Engineer: The target is Shufflon protein C, from Enterobacteriaceae.

Target sequence: MKKRTISESGTDICQSGIWVSTATRFTTQVYNIGQNVNDQNIGVHAYCSWTYLFGAPLGGTQKVYSDANNVWRVTNLPYNGYQTGATVSVTCLNLPGAGI

Starting minibinder: SQQEEVLILMILFDMMQLLQEMGEDGEEFYRELQENGFDHVSARQLRRFFDEFRERAYRFRDSPEYEKKVAFMRFLLRLLS

The two are predicted to dock like this:
């Protein structure tokens, strides 16, 4: 069975091995988010969610959200008085067939 | 597959975020998700978790952000089917 690969770099979304579903075409992109990041724009996507959280898993402020134009933003701020060093990754879904 | 694992993780983490926003009502369900291991949840287990989540969370559906996340989680679940 043929192995399929998803791009892992924060800006590397054009890798030739992009995985494609025969039922519904979509791609994914992973963004590795540093500490003390507030409202970082990660672009237009159909949907984004966390897929990795190290440290206090829901400690501090960890948000991923979008606006009316489907522009996604990410926040990773440590909670004051808690252990710092939370490391997070956000995975975003793209639907090329639907233009997003 | 790797594709399915990514979609499962996206759904699990979205549910966790919404459960944290619900306060005490979500704490027990969050712990159940942690005990089952995020990296080994099957699509069938995920559907059961999502159904339970919806039962616990339906009273918080006044938020536009909640409605958007739930709609996308349902879409992602269809991709897994």
């Amino acid at each position: 069975m043929k192995k399929r690969t998803i791009s892992e770099s924060g800006t590397d979304i054009c890798q030739s091995g992009i995985w494609v579903s025969t039922a519904t075409r979509f791609t994914t992109q992973v963004y590795n988010i540093g500490q003390n990041v507030n409202d970082q724009n990660i672009g237009v996507h159909a949907y984004c969610s966390w897929t990795y959280l190290f440290g206090a898993p829901l400690g501090g402020t960890q948000k991923v959200y979008s606006d009316a134009n489907n522009v996604w933003r990410v926040t990773n701020l440590p909670y004051n008085g808690y252990q710092t060093g939370a490391t997070v990754s956000v995975t975003c879904l793209n639907l090329p067939g639907a233009g997003i | 597959s790797q594709q399915e694992e990514v979609l499962i993780l996206m759904i699990l983490f979205d549910m966790m975020q919404l459960l944290q926003e619900m306060g005490e009502d979500g704490e027990e369900f969050y712990r159940e998700l942690q005990e089952n291991g995020f990296d080994h949840v099957s699509a069938r287990q995920l559907r059961r978790f999502f159904d339970e989540f919806r039962e616990r969370a339906y009273r918080f559906r006044d938020s536009p952000e909640y409605e958007k996340k739930v709609a996308f989680m349902r879409f992602l679940l269809r991709l897994l089917s």

Analyst: Structures and outcomes alike are computed, with each effect judged by a prediction model's interface score and nothing measured in a lab.

Engineer: What does L12H do? The binder's L12, in helix 1, has no stable contact with the target.

Analyst: It is predicted to be tolerated, ranking about level with the starting design, which remains the parent. Histidine finds no steady partner either, though the binder's D14 gains a hydrogen bond to target S49.

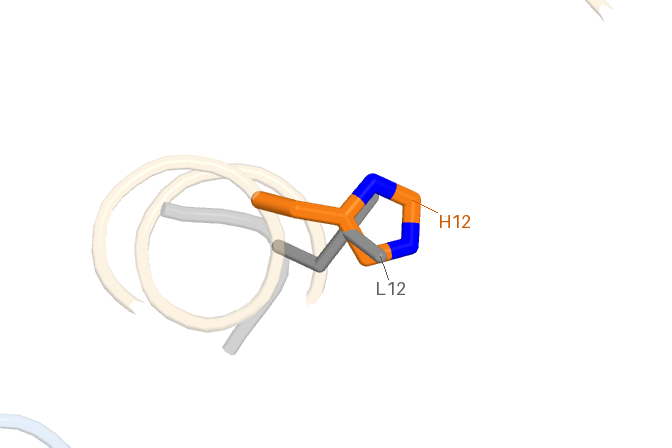
The L12H site, with no target residue near enough to draw; close-ups show old side chains in gray, new ones in orange and target residues in blue. Dashes in these pictures mark polar contacts in a single prediction; some don't hold up in repeat predictions, and the text doesn't count them.

Engineer: And Q3R/M10Q, both in helix 1? Q3 rests against target F26, while M10 packs against target Y47, S49 and T91 and hydrogen-bonds through its backbone to S49.

Analyst: The mutant ranks lower and is dropped. The model cannot place it with confidence. Putting a polar amide where methionine fills a partly hydrophobic site may be costly, but the two substitutions cannot be separated.

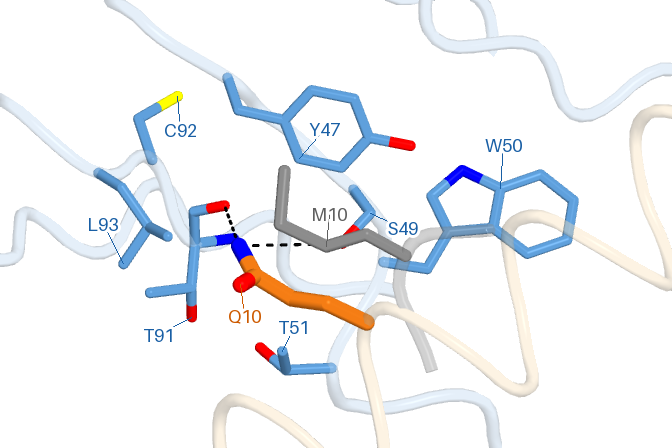
M10Q with target residues including Y47, S49, T51 and T91.

Engineer: What about E35R? The binder's E35 sits in helix 2, without a lasting target contact.

Analyst: That is predicted to be advantageous, and it becomes the parent. Arginine makes no lasting contact either, so the contacts don't explain the gain.

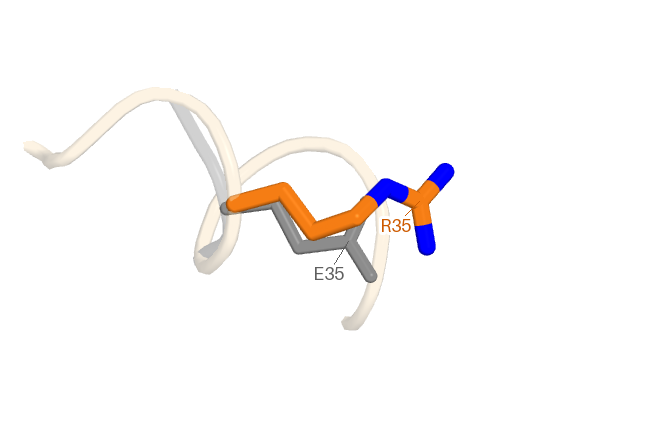
E35R, with the old binder laid onto the new pose and no target residue close enough to draw.

Engineer: In helix 4, K69 only grazes target Y47 and V64. How does K69H fare?

Analyst: It is inferior by the score, so lysine stays. Histidine grazes the same residues. The binder's Q17 gains a hydrogen bond to the backbone of target V64, while its Q20 stops packing against target L58. The cost may be indirect.

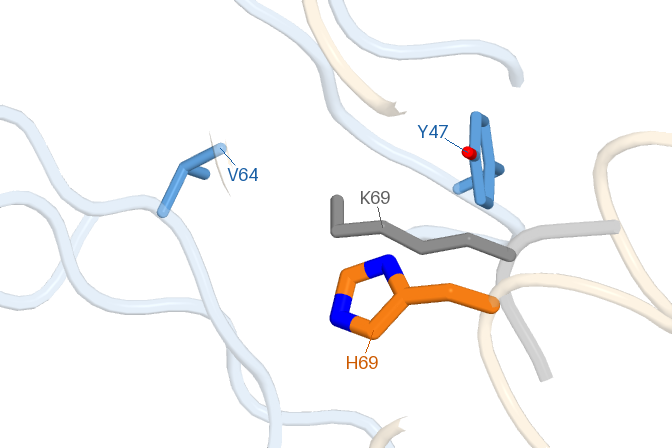
K69H beside target Y47 and V64.

Engineer: Take V6L/M73K. V6 in helix 1 leans on target T28, and M73 in helix 4 just brushes target Y47.

Analyst: The pair is predicted to be severely damaging and is discarded. No reliable binding arrangement emerges. Leucine could crowd the space beside T28, or lysine could disturb the binder's hydrophobic packing, but neither is tested alone.

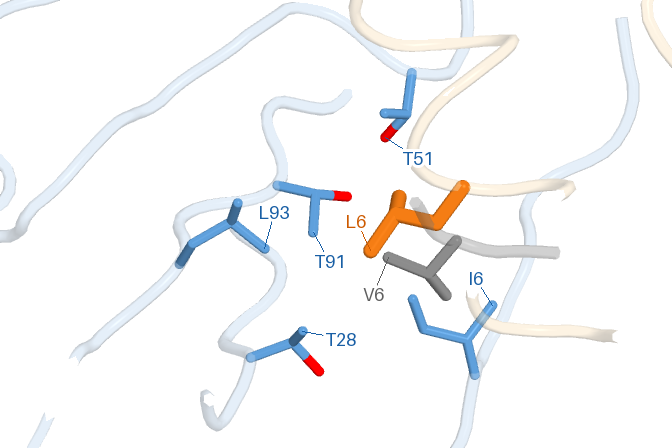
V6L with target I6, T28, T51, T91 and L93.

Engineer: K68, in helix 4, hydrogen-bonds to target S66. What happens with K68A?

Analyst: It is computed to be unfavorable, and the parent stands. Alanine has no steady contact, and the binder shifts on the target. Lysine's long reach and terminal amine probably help hold this end of the helix.

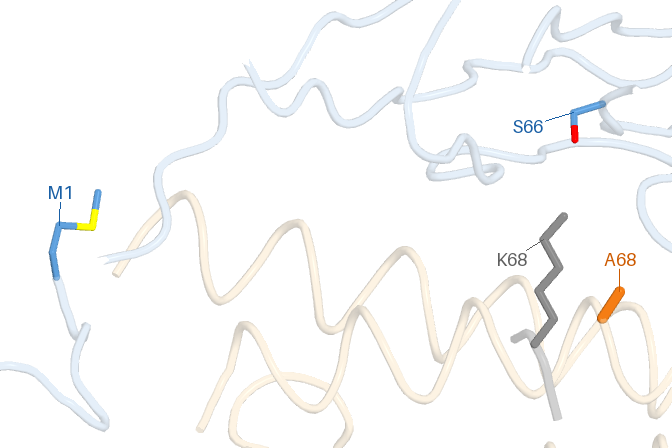
K68A with target M1 and S66.

Engineer: How about F13L? This helix 1 phenylalanine lies against target W50, T51 and L53.

Analyst: It ranks far lower and is not kept. The mutant's placement is too uncertain to read contacts from. Leucine is hydrophobic too, but its branched shape may fit poorly where the flat ring lay.

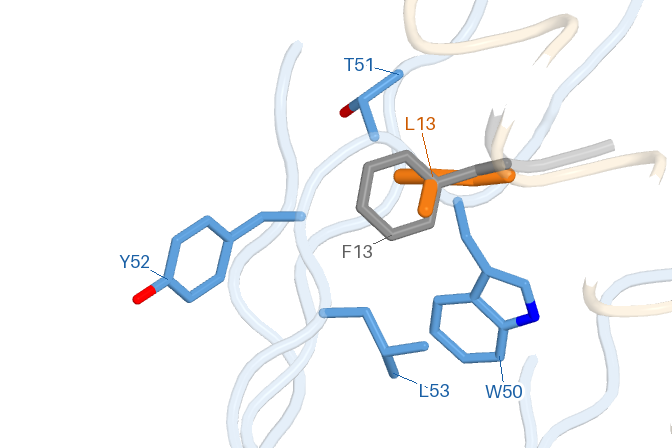
F13L with target W50, T51, Y52 and L53.

Engineer: And F13G, replacing that same ring against target W50, T51 and L53?

Analyst: It is far superior by the score and becomes the parent. Glycine only skims W50, and the binder repositions. Its Q17 now packs against target K63 and V64 and hydrogen-bonds to the V64 backbone. The binder's M10 loses its backbone bond to target S49, and its F75 and L76 leave target L95 and Y47, respectively. Removing the side chain plausibly lets helix 1 settle in a way that neither phenylalanine nor leucine allows.

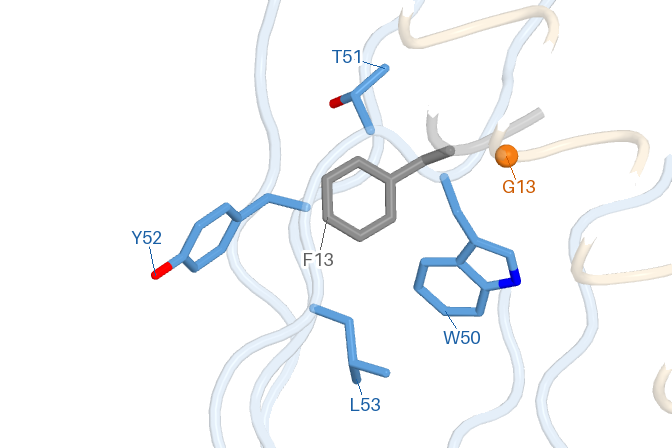
F13G with target W50, T51, Y52 and L53.

Engineer: What does F72G do? F72, in helix 4, packs against target Y47 and L93.

Analyst: It is predicted to be helpful and is carried forward. Glycine has only slight contact with Y47, and the binder moves again. Its K69 gains hydrogen bonds to target Y47 and the C48 backbone, and its K68 bonds to the target S66 backbone. Some packing by binder K68, F75 and L79 is lost. Taking out the ring may give the lysines better access to polar partners.

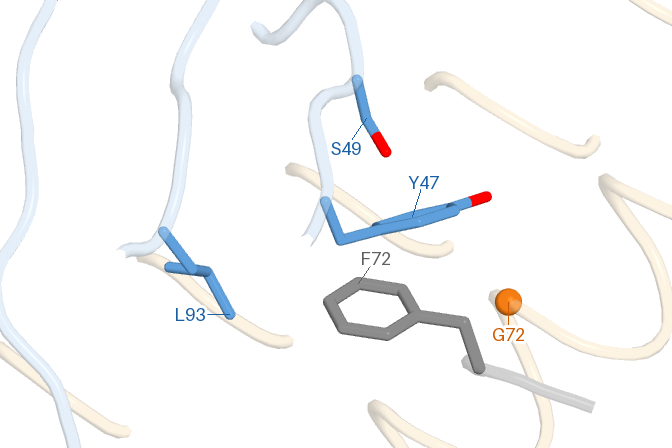
F72G with target Y47, S49 and L93.

Engineer: D14 in helix 1 hydrogen-bonds to target Y47 and S49 and also packs against Y47. What about D14F?

Analyst: It is predicted to be harmless but no better, so aspartate stays. Phenylalanine packs against target Y47, C48 and S49, with a backbone bond to S49. The binder's M16 reaches target L53, while its K68 and K69 lose the bonds they just gained. Added packing may roughly offset lost polar contacts.

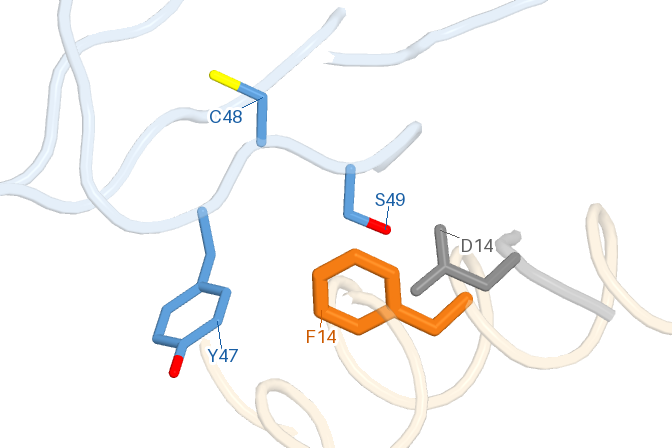
D14F with target Y47, C48 and S49.

Engineer: And L80R? L80 lies in the binder's terminal loop, with no regular target contact.

Analyst: It ranks lower and is left out. Arginine finds no partner, and the bond from binder K69 to target Y47 disappears. The contacts at position 80 offer no explanation.

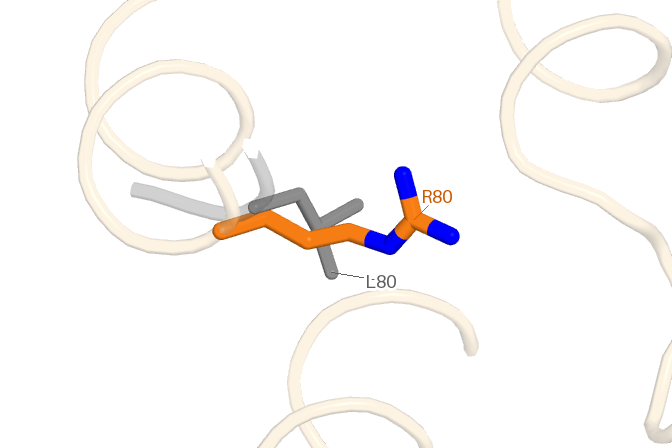
L80R, with the old binder laid onto the new pose and no target residue close enough to draw.

Engineer: Its neighbor L79, in helix 4, rests on target F26. How does L79I compare?

Analyst: The substitution is computed to be neutral, and the parent is unchanged. Isoleucine also rests on F26, which seems to accept either hydrophobic shape. Binder K69 loses its bond to target Y47 here too, so that loss need not be costly.

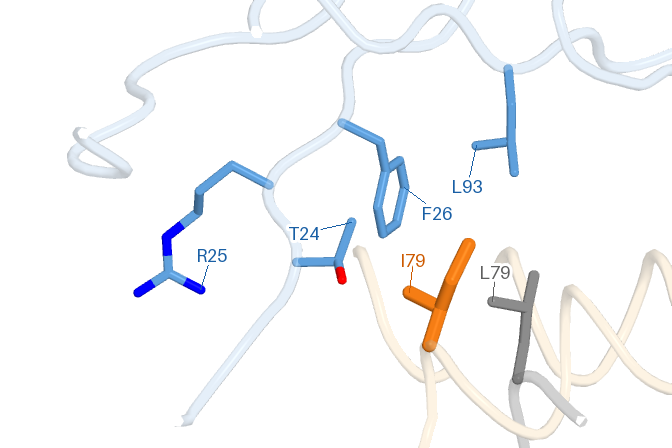
L79I with target T24, R25, F26 and L93.

Engineer: In this parent, K68 hydrogen-bonds to the backbone of target S66. What does K68Y give?

Analyst: It is inferior by the score, so lysine is retained. Tyrosine hydrogen-bonds to S66 and packs against target S66 and W72, and binder M10 regains its backbone bond to target S49. Extra contact evidently isn't enough. Since alanine also ranks lower, lysine's charge or flexibility may be what matters.

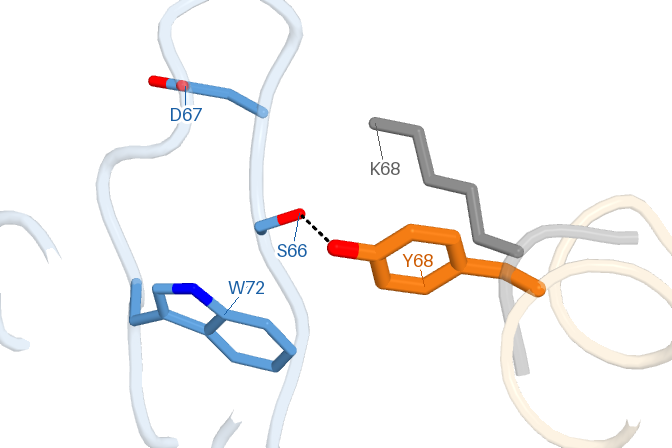
K68Y with target S66, D67 and W72.

Engineer: What about L76R, where the helix 4 leucine lies against target Y47?

Analyst: It is predicted to be very harmful and is rejected. Arginine packs against target Y47 and L93 and hydrogen-bonds to S49, but the binder shifts. Despite some new helix 1 contacts, its K69 loses the bonds to target Y47 and C48, and its F75 leaves Y47. A charge probably sits badly in this hydrophobic patch.

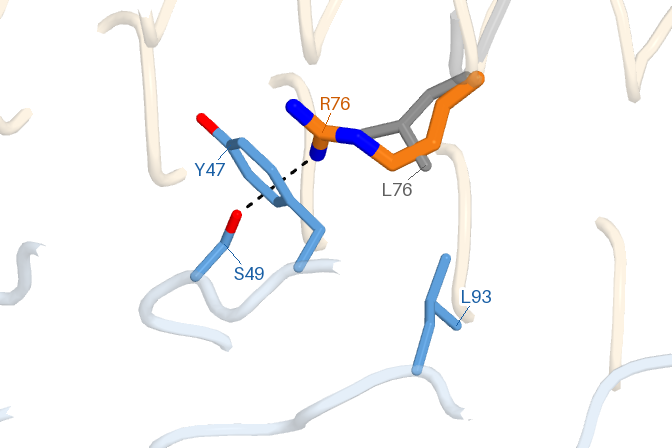
L76R with target Y47, S49 and L93, the old binder laid onto the new pose.

Engineer: Q17, in helix 1, packs against target K63 and bonds to the V64 backbone. How does Q17R do?

Analyst: It is computed to be unfavorable, and glutamine stays. Arginine instead packs against target W50 and Q62 and bonds to the Q62 backbone. The binder shifts, its M10 leaving target L93 and its M16 leaving W50. The longer side chain may pull helix 1 out of its preferred seat.

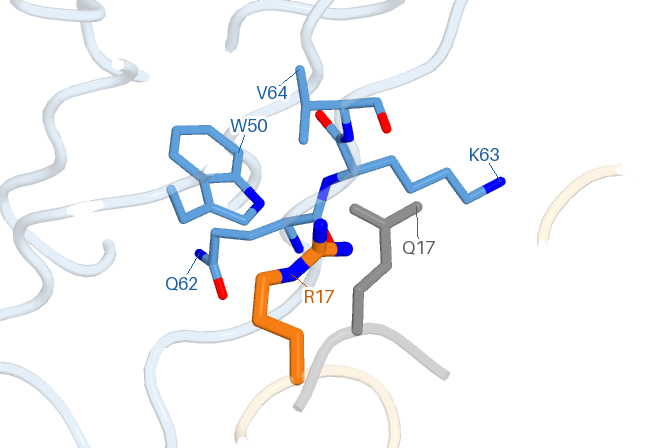
Q17R with target W50, Q62, K63 and V64.

Engineer: And Q20R/K69H? Q20 in helix 1 hydrogen-bonds to target Q62, and K69 in helix 4 bonds to target Y47 and the backbones of C48 and V64.

Analyst: This mutant ranks higher and becomes the parent. Arginine keeps the bond to Q62, while histidine has no stable contact. Binder V6 gains packing against target T28, M16 against L53, and M10 recovers its backbone bond to S49. Binder D14, Q17 and K68 lose bonds to target S49, V64 and S66, respectively. Better seating of helix 1 may outweigh those losses. K69H alone ranks lower on an earlier parent, but the background differs, so neither substitution can take the credit.

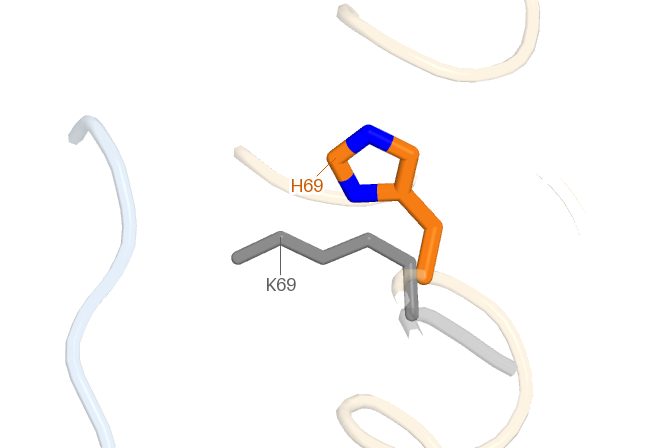
K69H, with the old binder laid onto the new pose and no target residue close enough to draw.

Engineer: Which design comes out best overall?

Analyst: The one carrying F13G/Q20R/E35R/K69H/F72G. It ranks far above the start and has a confidently predicted interface.

Final sequence: SQQEEVLILMILGDMMQLLREMGEDGEEFYRELQRNGFDHVSARQLRRFFDEFRERAYRFRDSPEYEKHVAGMRFLLRLLS

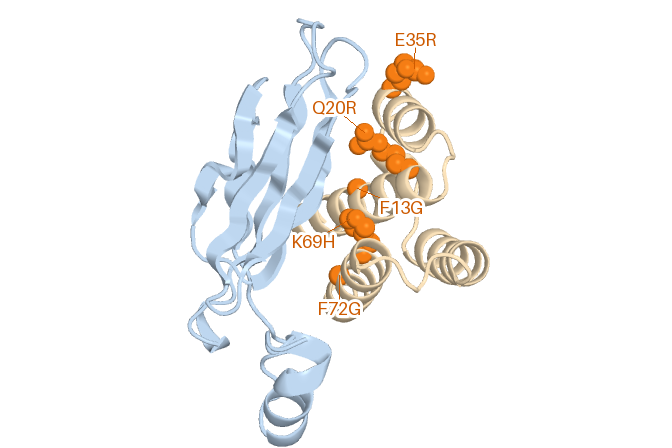
The final complex, with the target pale blue, the binder pale orange and side chains that differ from the start as orange spheres.

Engineer: What does this target want from a binder?

Analyst: The predictions favor hydrophobic cover for its strands around Y47, T51 and L93. Binder M10 sits at the center, with V6, L7 and L9 alongside, and F75 and L76 meet target Y47. Position 79 accepts leucine or isoleucine. In the final model, helix 2 contributes as well, with binder E27, Y30, R31 and Q34 hydrogen-bonding to the target backbone between T51 and L58, though no mutant tests them.

They also favor leaving room, with glycine at binder positions 13 and 72. Toward the edge, they favor lysine at 68 near target V64 to S66, and glutamine at 17, which joins R20 in bonding to target Q62. Position 14 accepts aspartate or phenylalanine against target Y47.

The substitutions to avoid are leucine at 13, arginine at 17, 76 or 80, alanine or tyrosine at 68, and the pairs Q3R/M10Q and V6L/M73K. On this surface, a side chain that makes more contacts does not reliably improve predicted binding.